Point mutations in an antibody Fv designed against a DUF7660 protein

The target is a DUF7660 domain-containing protein from Bacillota, or possibly one domain of it: MKNEDLFELVNKVEDEDDFLDFINELSEDRIKSLQKKSSEDWENDTIEDFFERAHEWGVASKEGLRYYEKPQNPWKRCAQILYMGKIYE

The starting Fv, with its heavy (HC) and light (LC) chains each numbered sequentially, is: VH: QVQLVQSGAEVKKPGSSVKVSCKASGGSFRLSAISWVRQAPGQGLEYLGYILVVFETTNYNEKFKGRVTITADKSTSTAYMELSSLRSEDTAVYYCARQDLTRRDWDEAELVWGQGTMVTVSS VL: DVVMTQSPLSLPVTLGQPASISCRSSQSLENSNGNALLNWFQQRPGQSPRRLIYKASNRDSGVPDRFSGSGSGTDFTLKISRVEAEDVGVYYCMQTLQRTPTFGQGTKLEIK

Backbone model:
């Protein structure tokens, strides 16, 4: 696996294949985190918190936000929502 | 607490470029919006633009479109503002400002300022 | 762009007396939720700006209660109930309704 973190991958999502790759990398990053290997920090440590935070940010950002312009590409938008499930406090 | 430390003063010639750094400590750099604001001597405040770090998206004041580039380096927790094709009227103190992105109203989010960087453009 | 107009531009005040600064916008600053996206900043001599008020009337953390903001639509006011020596500086209003914020010209508060 390349030394490329999820931060960079979420921004590269453009189509369905990219999105599926992103989900796979998100899953592997969680496994590494649970094994205390090299991974990005997780702010949400249960499935319930992950989906709650992803949903909460997704709703809050649905019409855009002051600093956030919602992408036209739905695959990128979905990847962003899932990434926020990991890092949104 | 969150702190922003900017690079030192610069003296530049017309037609050149300047790149000002803004290093963040404390808080989550990824969940930051970093704005840049300038102030010419004896003048008011002028907004240049921002970067939303997590998604690396930017927005620039139309007045500066084409001359301003804002970037972020996550590995060093540092934002940069580069202004090209400098003119004497670009002489100003340049500030960075950070808002932490929370679940709450984004306008309420804490706003922290850097100390400012004087950029002087003269022949 | 939304134009922000402050008055007065220069405000000499006697210590202990109230001060009032007006800010007018070229269009309504209310968002779809009914919140006015108007901020007030203080810049003391030689210092970085500091936010005092957000959403027209909410004091930022650590801001003394002698500062208050009011207004809606296009007309906004910052009041200082009792001016202290540390209040010397320039005050700016700023709108965040548009993606590119804009500032008023500033009001210089001085002790006379």
């Amino acid at each position: 696996m390349k030394n490329e973190d999820l931060f960079e991958l979420v921004n590269k999502v453009e189509d369905e294949d990219d999105f599926l790759d992103f989900i796979n990398e998100l899953s592997e990053d969680r496994i590494k985190s649970l094994q205390k290997k090299s991974s990005e920090d997780w702010e949400n440590d249960t499935i319930e918190d992950f989906f709650e935070r992803a949903h909460e940010w997704g709703v809050a950002s649905k019409e855009g936000l002051r600093y956030y312009e919602k992408p036209q590409n739905p695959w990128k938008r979905c990847a962003q929502i899932l990434y926020m499930g990991k890092i949104y406090e | 607490q969150v702190q922003l430390v900017q690079s030192g003063a610069e003296v530049k010639k017309p037609g050149s470029s300047v790149k000002v750094s803004c290093k963040a400590s404390g808080g989550s750099f990824r969940l930051s919006a970093i704005s840049w604001v300038r102030q010419a001597p004896g003048q008011g405040l002028e907004y240049l633009g921002y970067i939303l770090v997590v998604f690396e998206t930017t927005n620039y004041n139309e007045k500066f479109k084409g001359r301003v580039t804002i970037t972020a380096d996550k590995s060093t927790s540092t934002a940069y503002m580069e202004l090209s094709s400098l003119r004497s009227e670009d002489t100003a103190v340049y500030y960075c400002a950070r808002q932490d992105l929370t679940r709450r109203d984004w306008d309420e989010a804490e706003l922290v300022w850097g100390q400012g960087t004087m950029v002087t453009v003269s022949s | 762009d939304v134009v922000m107009t402050q008055s007065p531009l220069s405000l000499p005040v006697t210590l202990g007396q109230p001060a009032s600064i007006s800010c007018r916008s070229s269009q309504s600053l209310e968002n779809s939720n009914g919140n006015a996206l108007l901020n007030w900043f203080q810049q003391r001599p030689g210092q970085s700006p500091r936010r005092l008020i957000y959403k027209a009337s909410n004091r930022d953390s650590g801001v003394p209660d002698r500062f208050s903001g009011s207004g809606s639509g296009t007309d906004f006011t910052l009041k200082i109930s009792r001016v202290e020596a540390e209040d010397v500086g320039v005050y700016y209003c700023m709108q965040t309704l548009q993606r590119t914020p804009t500032f008023g010209q500033g009001t210089k508060l001085e002790i006379k």

All structures here are computed, so every effect on binding is a prediction rather than a measurement.

Trial 1 introduces HC T57M in CDR-H2, where the threonine only grazes target Y67. The mutation is predicted to strengthen binding and becomes part of the parent sequence. The methionine lies against target Y68 and E69, and the HC V54 backbone gains a hydrogen bond to target N11. The longer side chain's reach probably outweighs some contacts lost at HC T102 and HC R103.

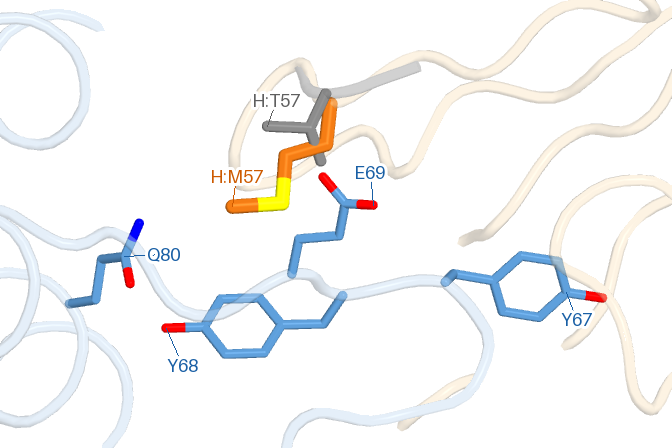
HC T57M, with the old side chain in gray, the new one in orange, and target Y67, Y68, E69 and Q80 in blue. These views use one predicted model apiece and draw its polar contacts as dashes; the text goes by what most predictions agree on, which may be fewer bonds.

Trial 2 makes HC F55S in CDR-H2, replacing a ring that contacts target W57, Y68, Q80 and M84. The variant ranks far lower and is discarded. It cannot be placed reliably on the target, so its contacts are unknown. A small polar serine presumably cannot fill the largely aromatic, hydrophobic site that the ring occupies.

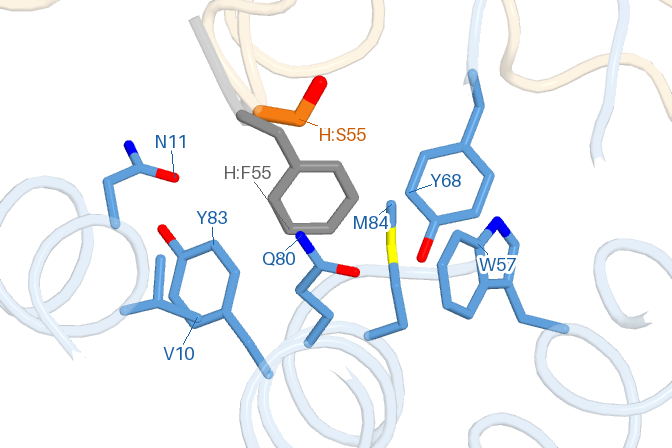
HC F55S laid onto the parent's pose, with target residues including W57, Y68, Q80 and M84.

In trial 3, HC Q99E changes a CDR-H3 glutamine that rests against target Y67 and hydrogen-bonds to it. Predicted binding is essentially unchanged, and the parent sequence stays. Glutamate keeps both interactions and adds a salt bridge to target R66, but HC Y50 and HC W106 lose contacts with target Y67. These losses may cancel the benefit of the charge pair.

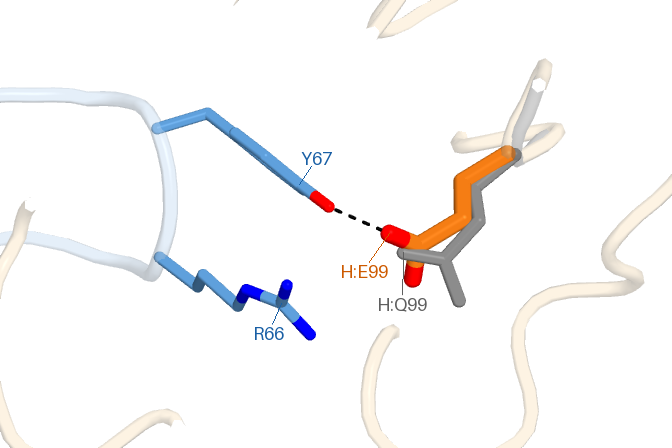
HC Q99E beside target R66 and Y67.

Trial 4 tests HC A33F in CDR-H1, where the alanine sits against target Y67. The modelled interaction gets weaker, so alanine is retained. Phenylalanine still touches that tyrosine, but HC Y50 and HC Q99 lose their hydrogen bonds to it and HC L52 loses its packing there. Despite gains elsewhere, the ring seems to crowd a closely fitted group of residues.

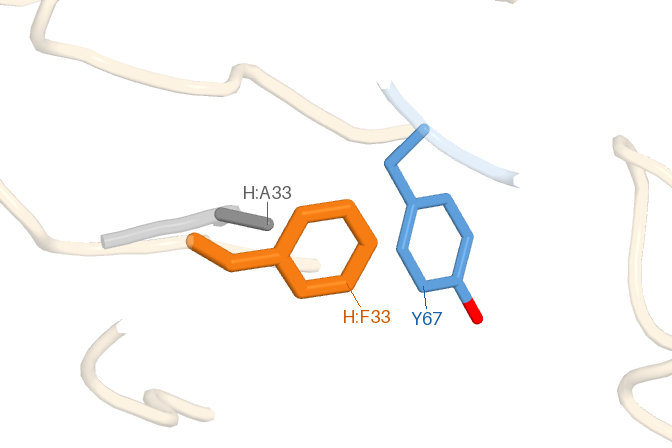
HC A33F next to target Y67.

Trial 5 makes LC R99W in CDR-L3, where the arginine hydrogen-bonds to the backbone of target R66. This mutation is predicted to destabilize the complex and is dropped. Tryptophan finds no lasting contact with the target. Its rigid ring probably cannot present a hydrogen-bond donor where the long, flexible arginine does.

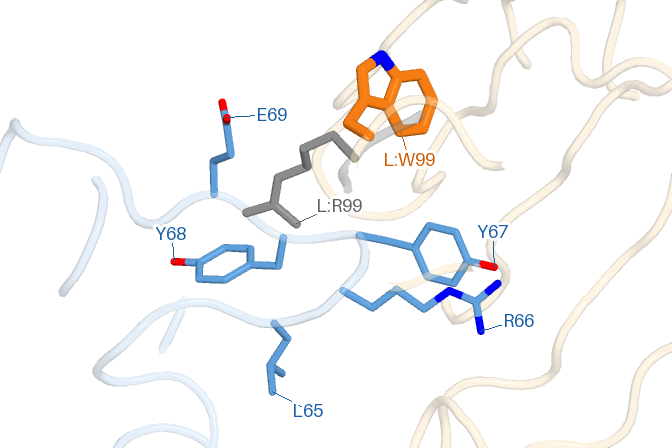
LC R99W with the target loop from L65 to E69.

Trial 6 introduces HC D107G in CDR-H3, removing an aspartate in marginal contact with target R66. The variant is superior by the score and becomes the parent sequence. Glycine itself only brushes target R66 and Y67, but neighboring HC W106 gives up target Y67, packs against target M84 and hydrogen-bonds to the target R66 backbone. HC R30 and HC Y50 lose hydrogen bonds. The extra room or backbone freedom of glycine may let the tryptophan settle more favorably.

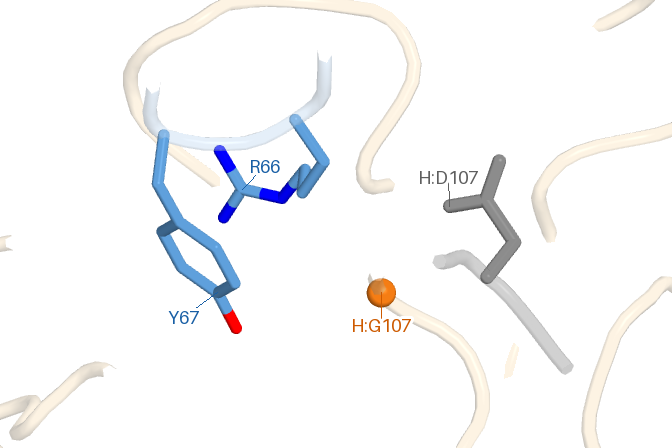
HC D107G near target R66 and Y67.

Trial 7 tests HC F55T, at a phenylalanine now surrounded by target V10, W57, Y68, Q80 and M84. The mutation is predicted to weaken binding greatly and is not kept. No dependable bound arrangement emerges. Threonine offers a methyl group more than serine, but is apparently still too small and polar to stand in for the ring.

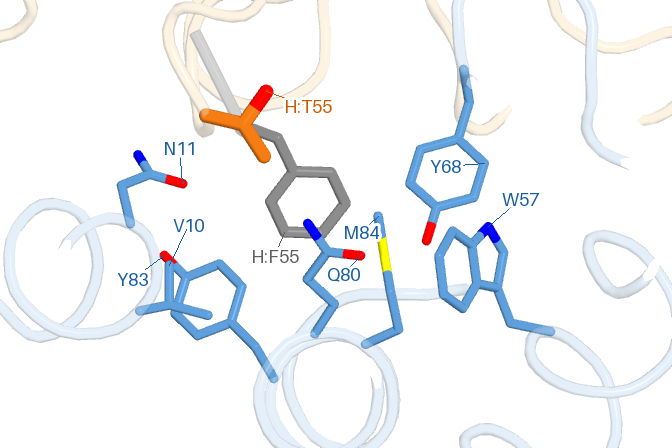
HC F55T laid onto the parent's pose, with target residues including V10, W57, Y68, Q80 and M84.

In trial 8, HC S28N alters a CDR-H1 serine that has no persistent target contact. The variant ranks about level with the parent sequence, which is retained. Asparagine just reaches target I87 and E89, and LC R99 gains a hydrogen bond to the target Y68 backbone. The mutated position is probably too peripheral for this exchange to matter.

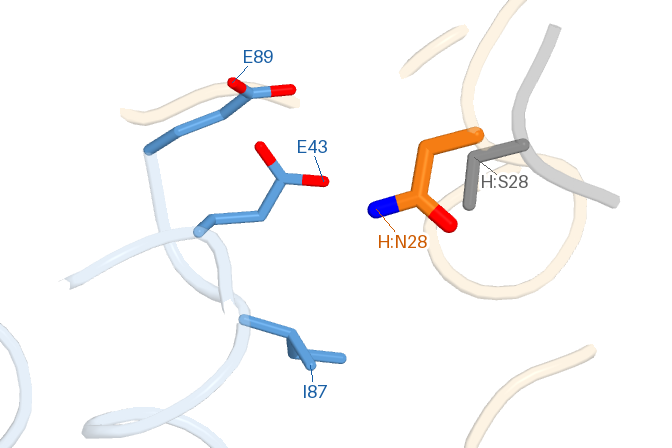
HC S28N with target E43, I87 and E89.

Trial 9 makes HC G107K, replacing the glycine that lightly touches target R66 and Y67. The variant is inferior by the score, and glycine stays. Lysine makes no stable target contact, although HC R30 regains its hydrogen bond to target Y83 and HC V54 meets target M84. Since glycine outranks both an acidic and a basic residue, small size or flexibility likely matters more here than charge.

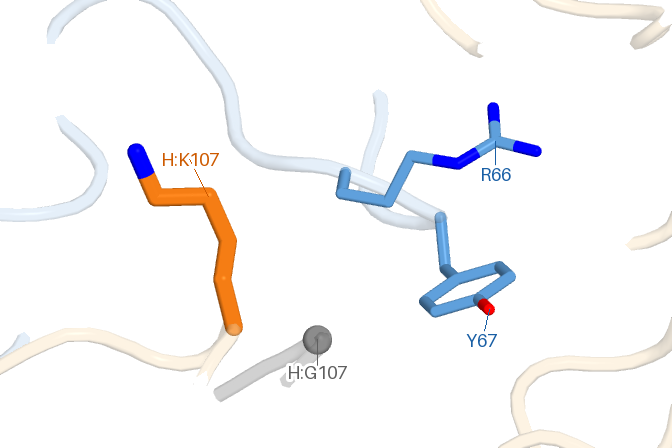
HC G107K near target R66 and Y67.

Trial 10 introduces LC A36N in CDR-L1, at an alanine that does not consistently touch the target. The modelled interaction is about as strong as before, and the mutation is not carried forward. Asparagine also stays clear of the target, which plausibly explains the lack of effect.

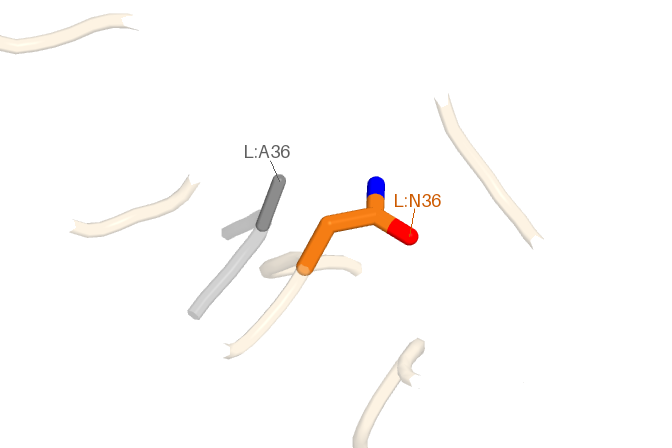
LC A36N, with no target residue close enough to be drawn.

Trial 11 tests HC L31K in CDR-H1, where leucine makes hydrophobic contact with target M84 and I87. Predicted stability hardly changes, and leucine remains. Lysine still lies along target I87, hydrogen-bonds to its backbone and forms salt bridges with target E43 and E89, but no longer packs against target M84. The polar gains may only repay the lost packing and the cost of stripping water from charged groups.

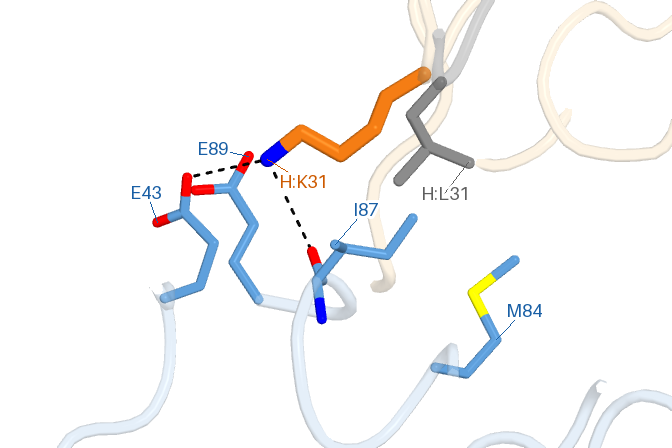
HC L31K among target E43, M84, I87 and E89.

In trial 12, HC W106I replaces the CDR-H3 tryptophan that contacts target L65, R66, M84 and Y88 and hydrogen-bonds to the target R66 backbone. The mutation is predicted to weaken binding and is set aside. Isoleucine touches target W57 and L65 instead, while contacts shift at HC Y50 and HC V54. Hydrophobicity alone seems insufficient, as isoleucine has neither the breadth of the indole ring nor its NH donor.

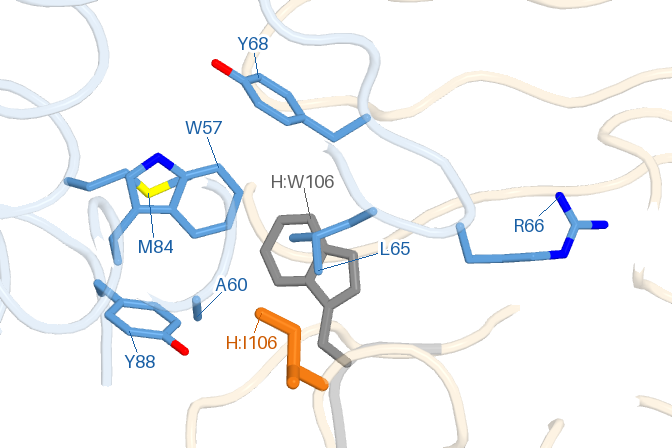
HC W106I with target residues including W57, L65, R66, M84 and Y88.

Trial 13 makes HC R103T in CDR-H3. The arginine forms a salt bridge with target E56 and lies against target Y88, E89 and the like-charged R53. The variant ranks lower, leaving the parent sequence in place. Threonine merely grazes target Y88, though HC T102 and LC R99 pick up contacts. The salt bridge and long side chain are probably worth more than any relief from repulsion by target R53.

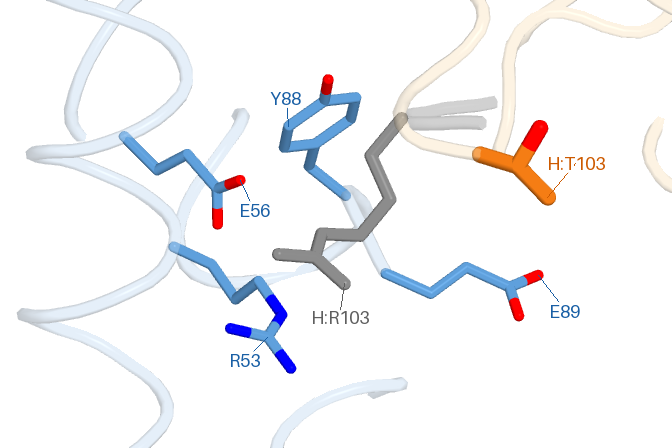
HC R103T with target R53, E56, Y88 and E89.

Trial 14 introduces HC F55L, exchanging the ring that sits among target V10, W57, Y68, Q80 and M84. The modelled interaction gets weaker, and phenylalanine is kept. Leucine contacts target Y68, Q80 and Y83, and its backbone hydrogen-bonds to target N11 in place of HC V54, but it misses target V10, W57 and M84. The penalty is smaller than with serine or threonine, suggesting that an aliphatic side chain partly fills a site better suited to a ring.

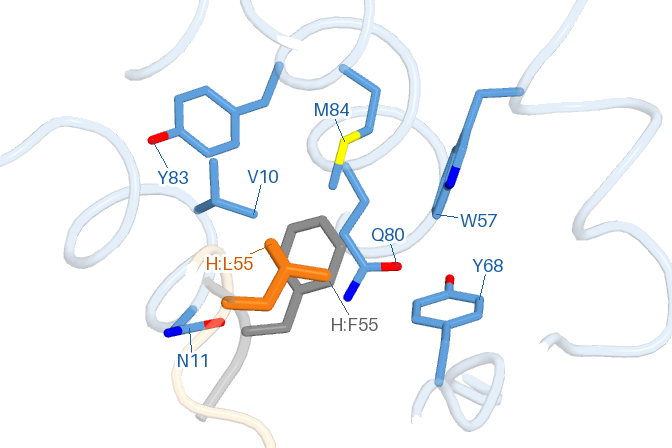
HC F55L with target V10, N11, W57, Y68, Q80, Y83 and M84.

Trial 15 tests HC E56D in CDR-H2, where glutamate makes glancing contact with target F7 and N11. The ranking is effectively unchanged, and the parent sequence stands. Aspartate brushes only target N11. Shortening a loosely engaged side chain while preserving its charge probably disturbs little.

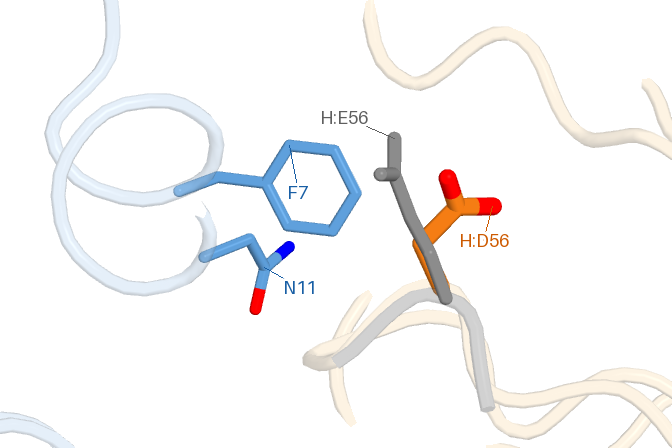
HC E56D beside target F7 and N11.

The best design overall carries HC T57M and HC D107G and ranks far higher than the starting Fv, with a confidently predicted interface. Its sequence is: VH: QVQLVQSGAEVKKPGSSVKVSCKASGGSFRLSAISWVRQAPGQGLEYLGYILVVFEMTNYNEKFKGRVTITADKSTSTAYMELSSLRSEDTAVYYCARQDLTRRDWGEAELVWGQGTMVTVSS VL: DVVMTQSPLSLPVTLGQPASISCRSSQSLENSNGNALLNWFQQRPGQSPRRLIYKASNRDSGVPDRFSGSGSGTDFTLKISRVEAEDVGVYYCMQTLQRTPTFGQGTKLEIK

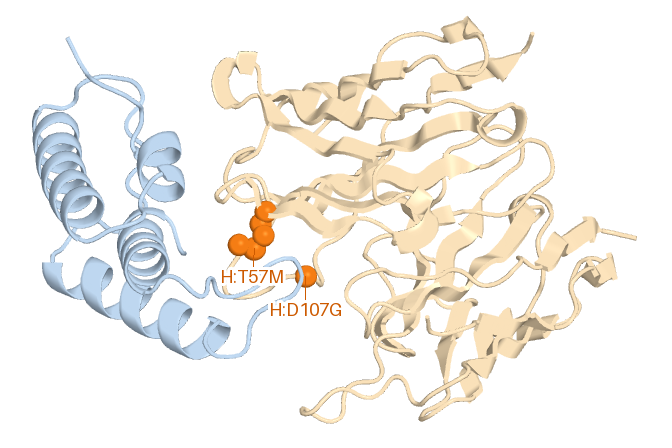
The whole final complex, with the target in pale blue, the binder in pale orange and the positions changed by HC T57M and HC D107G as orange spheres.

The predictions favor a binder that brings large aromatic side chains to the surface around target M84. Phenylalanine is preferred at HC 55, against target V10, W57, Y68, Q80 and M84. Tryptophan is preferred at HC 106, where it spans target L65, M84 and Y88 and bonds to the target R66 backbone, with glycine beside it at HC 107. Methionine at HC 57 extends the packing to target Y68 and E69. Arginine is favored at HC 103, paired with target E56, and at LC 99, which in the final model engages target R66 and E69. Target Y67 is enclosed by HC A33, HC Y50, HC L52, HC Q99 and HC L101, an arrangement that appears to need a small residue at HC 33.

The models disfavor small polar residues at HC 55 most of all. They also argue against aliphatic substitutes for HC F55 or HC W106, a bulky ring at HC 33 or LC 99, a short side chain at HC 103, and a charged one at HC 107. Extra salt bridges from HC 31 or HC 99, which come at the expense of existing contacts, bring no clear gain in predicted binding.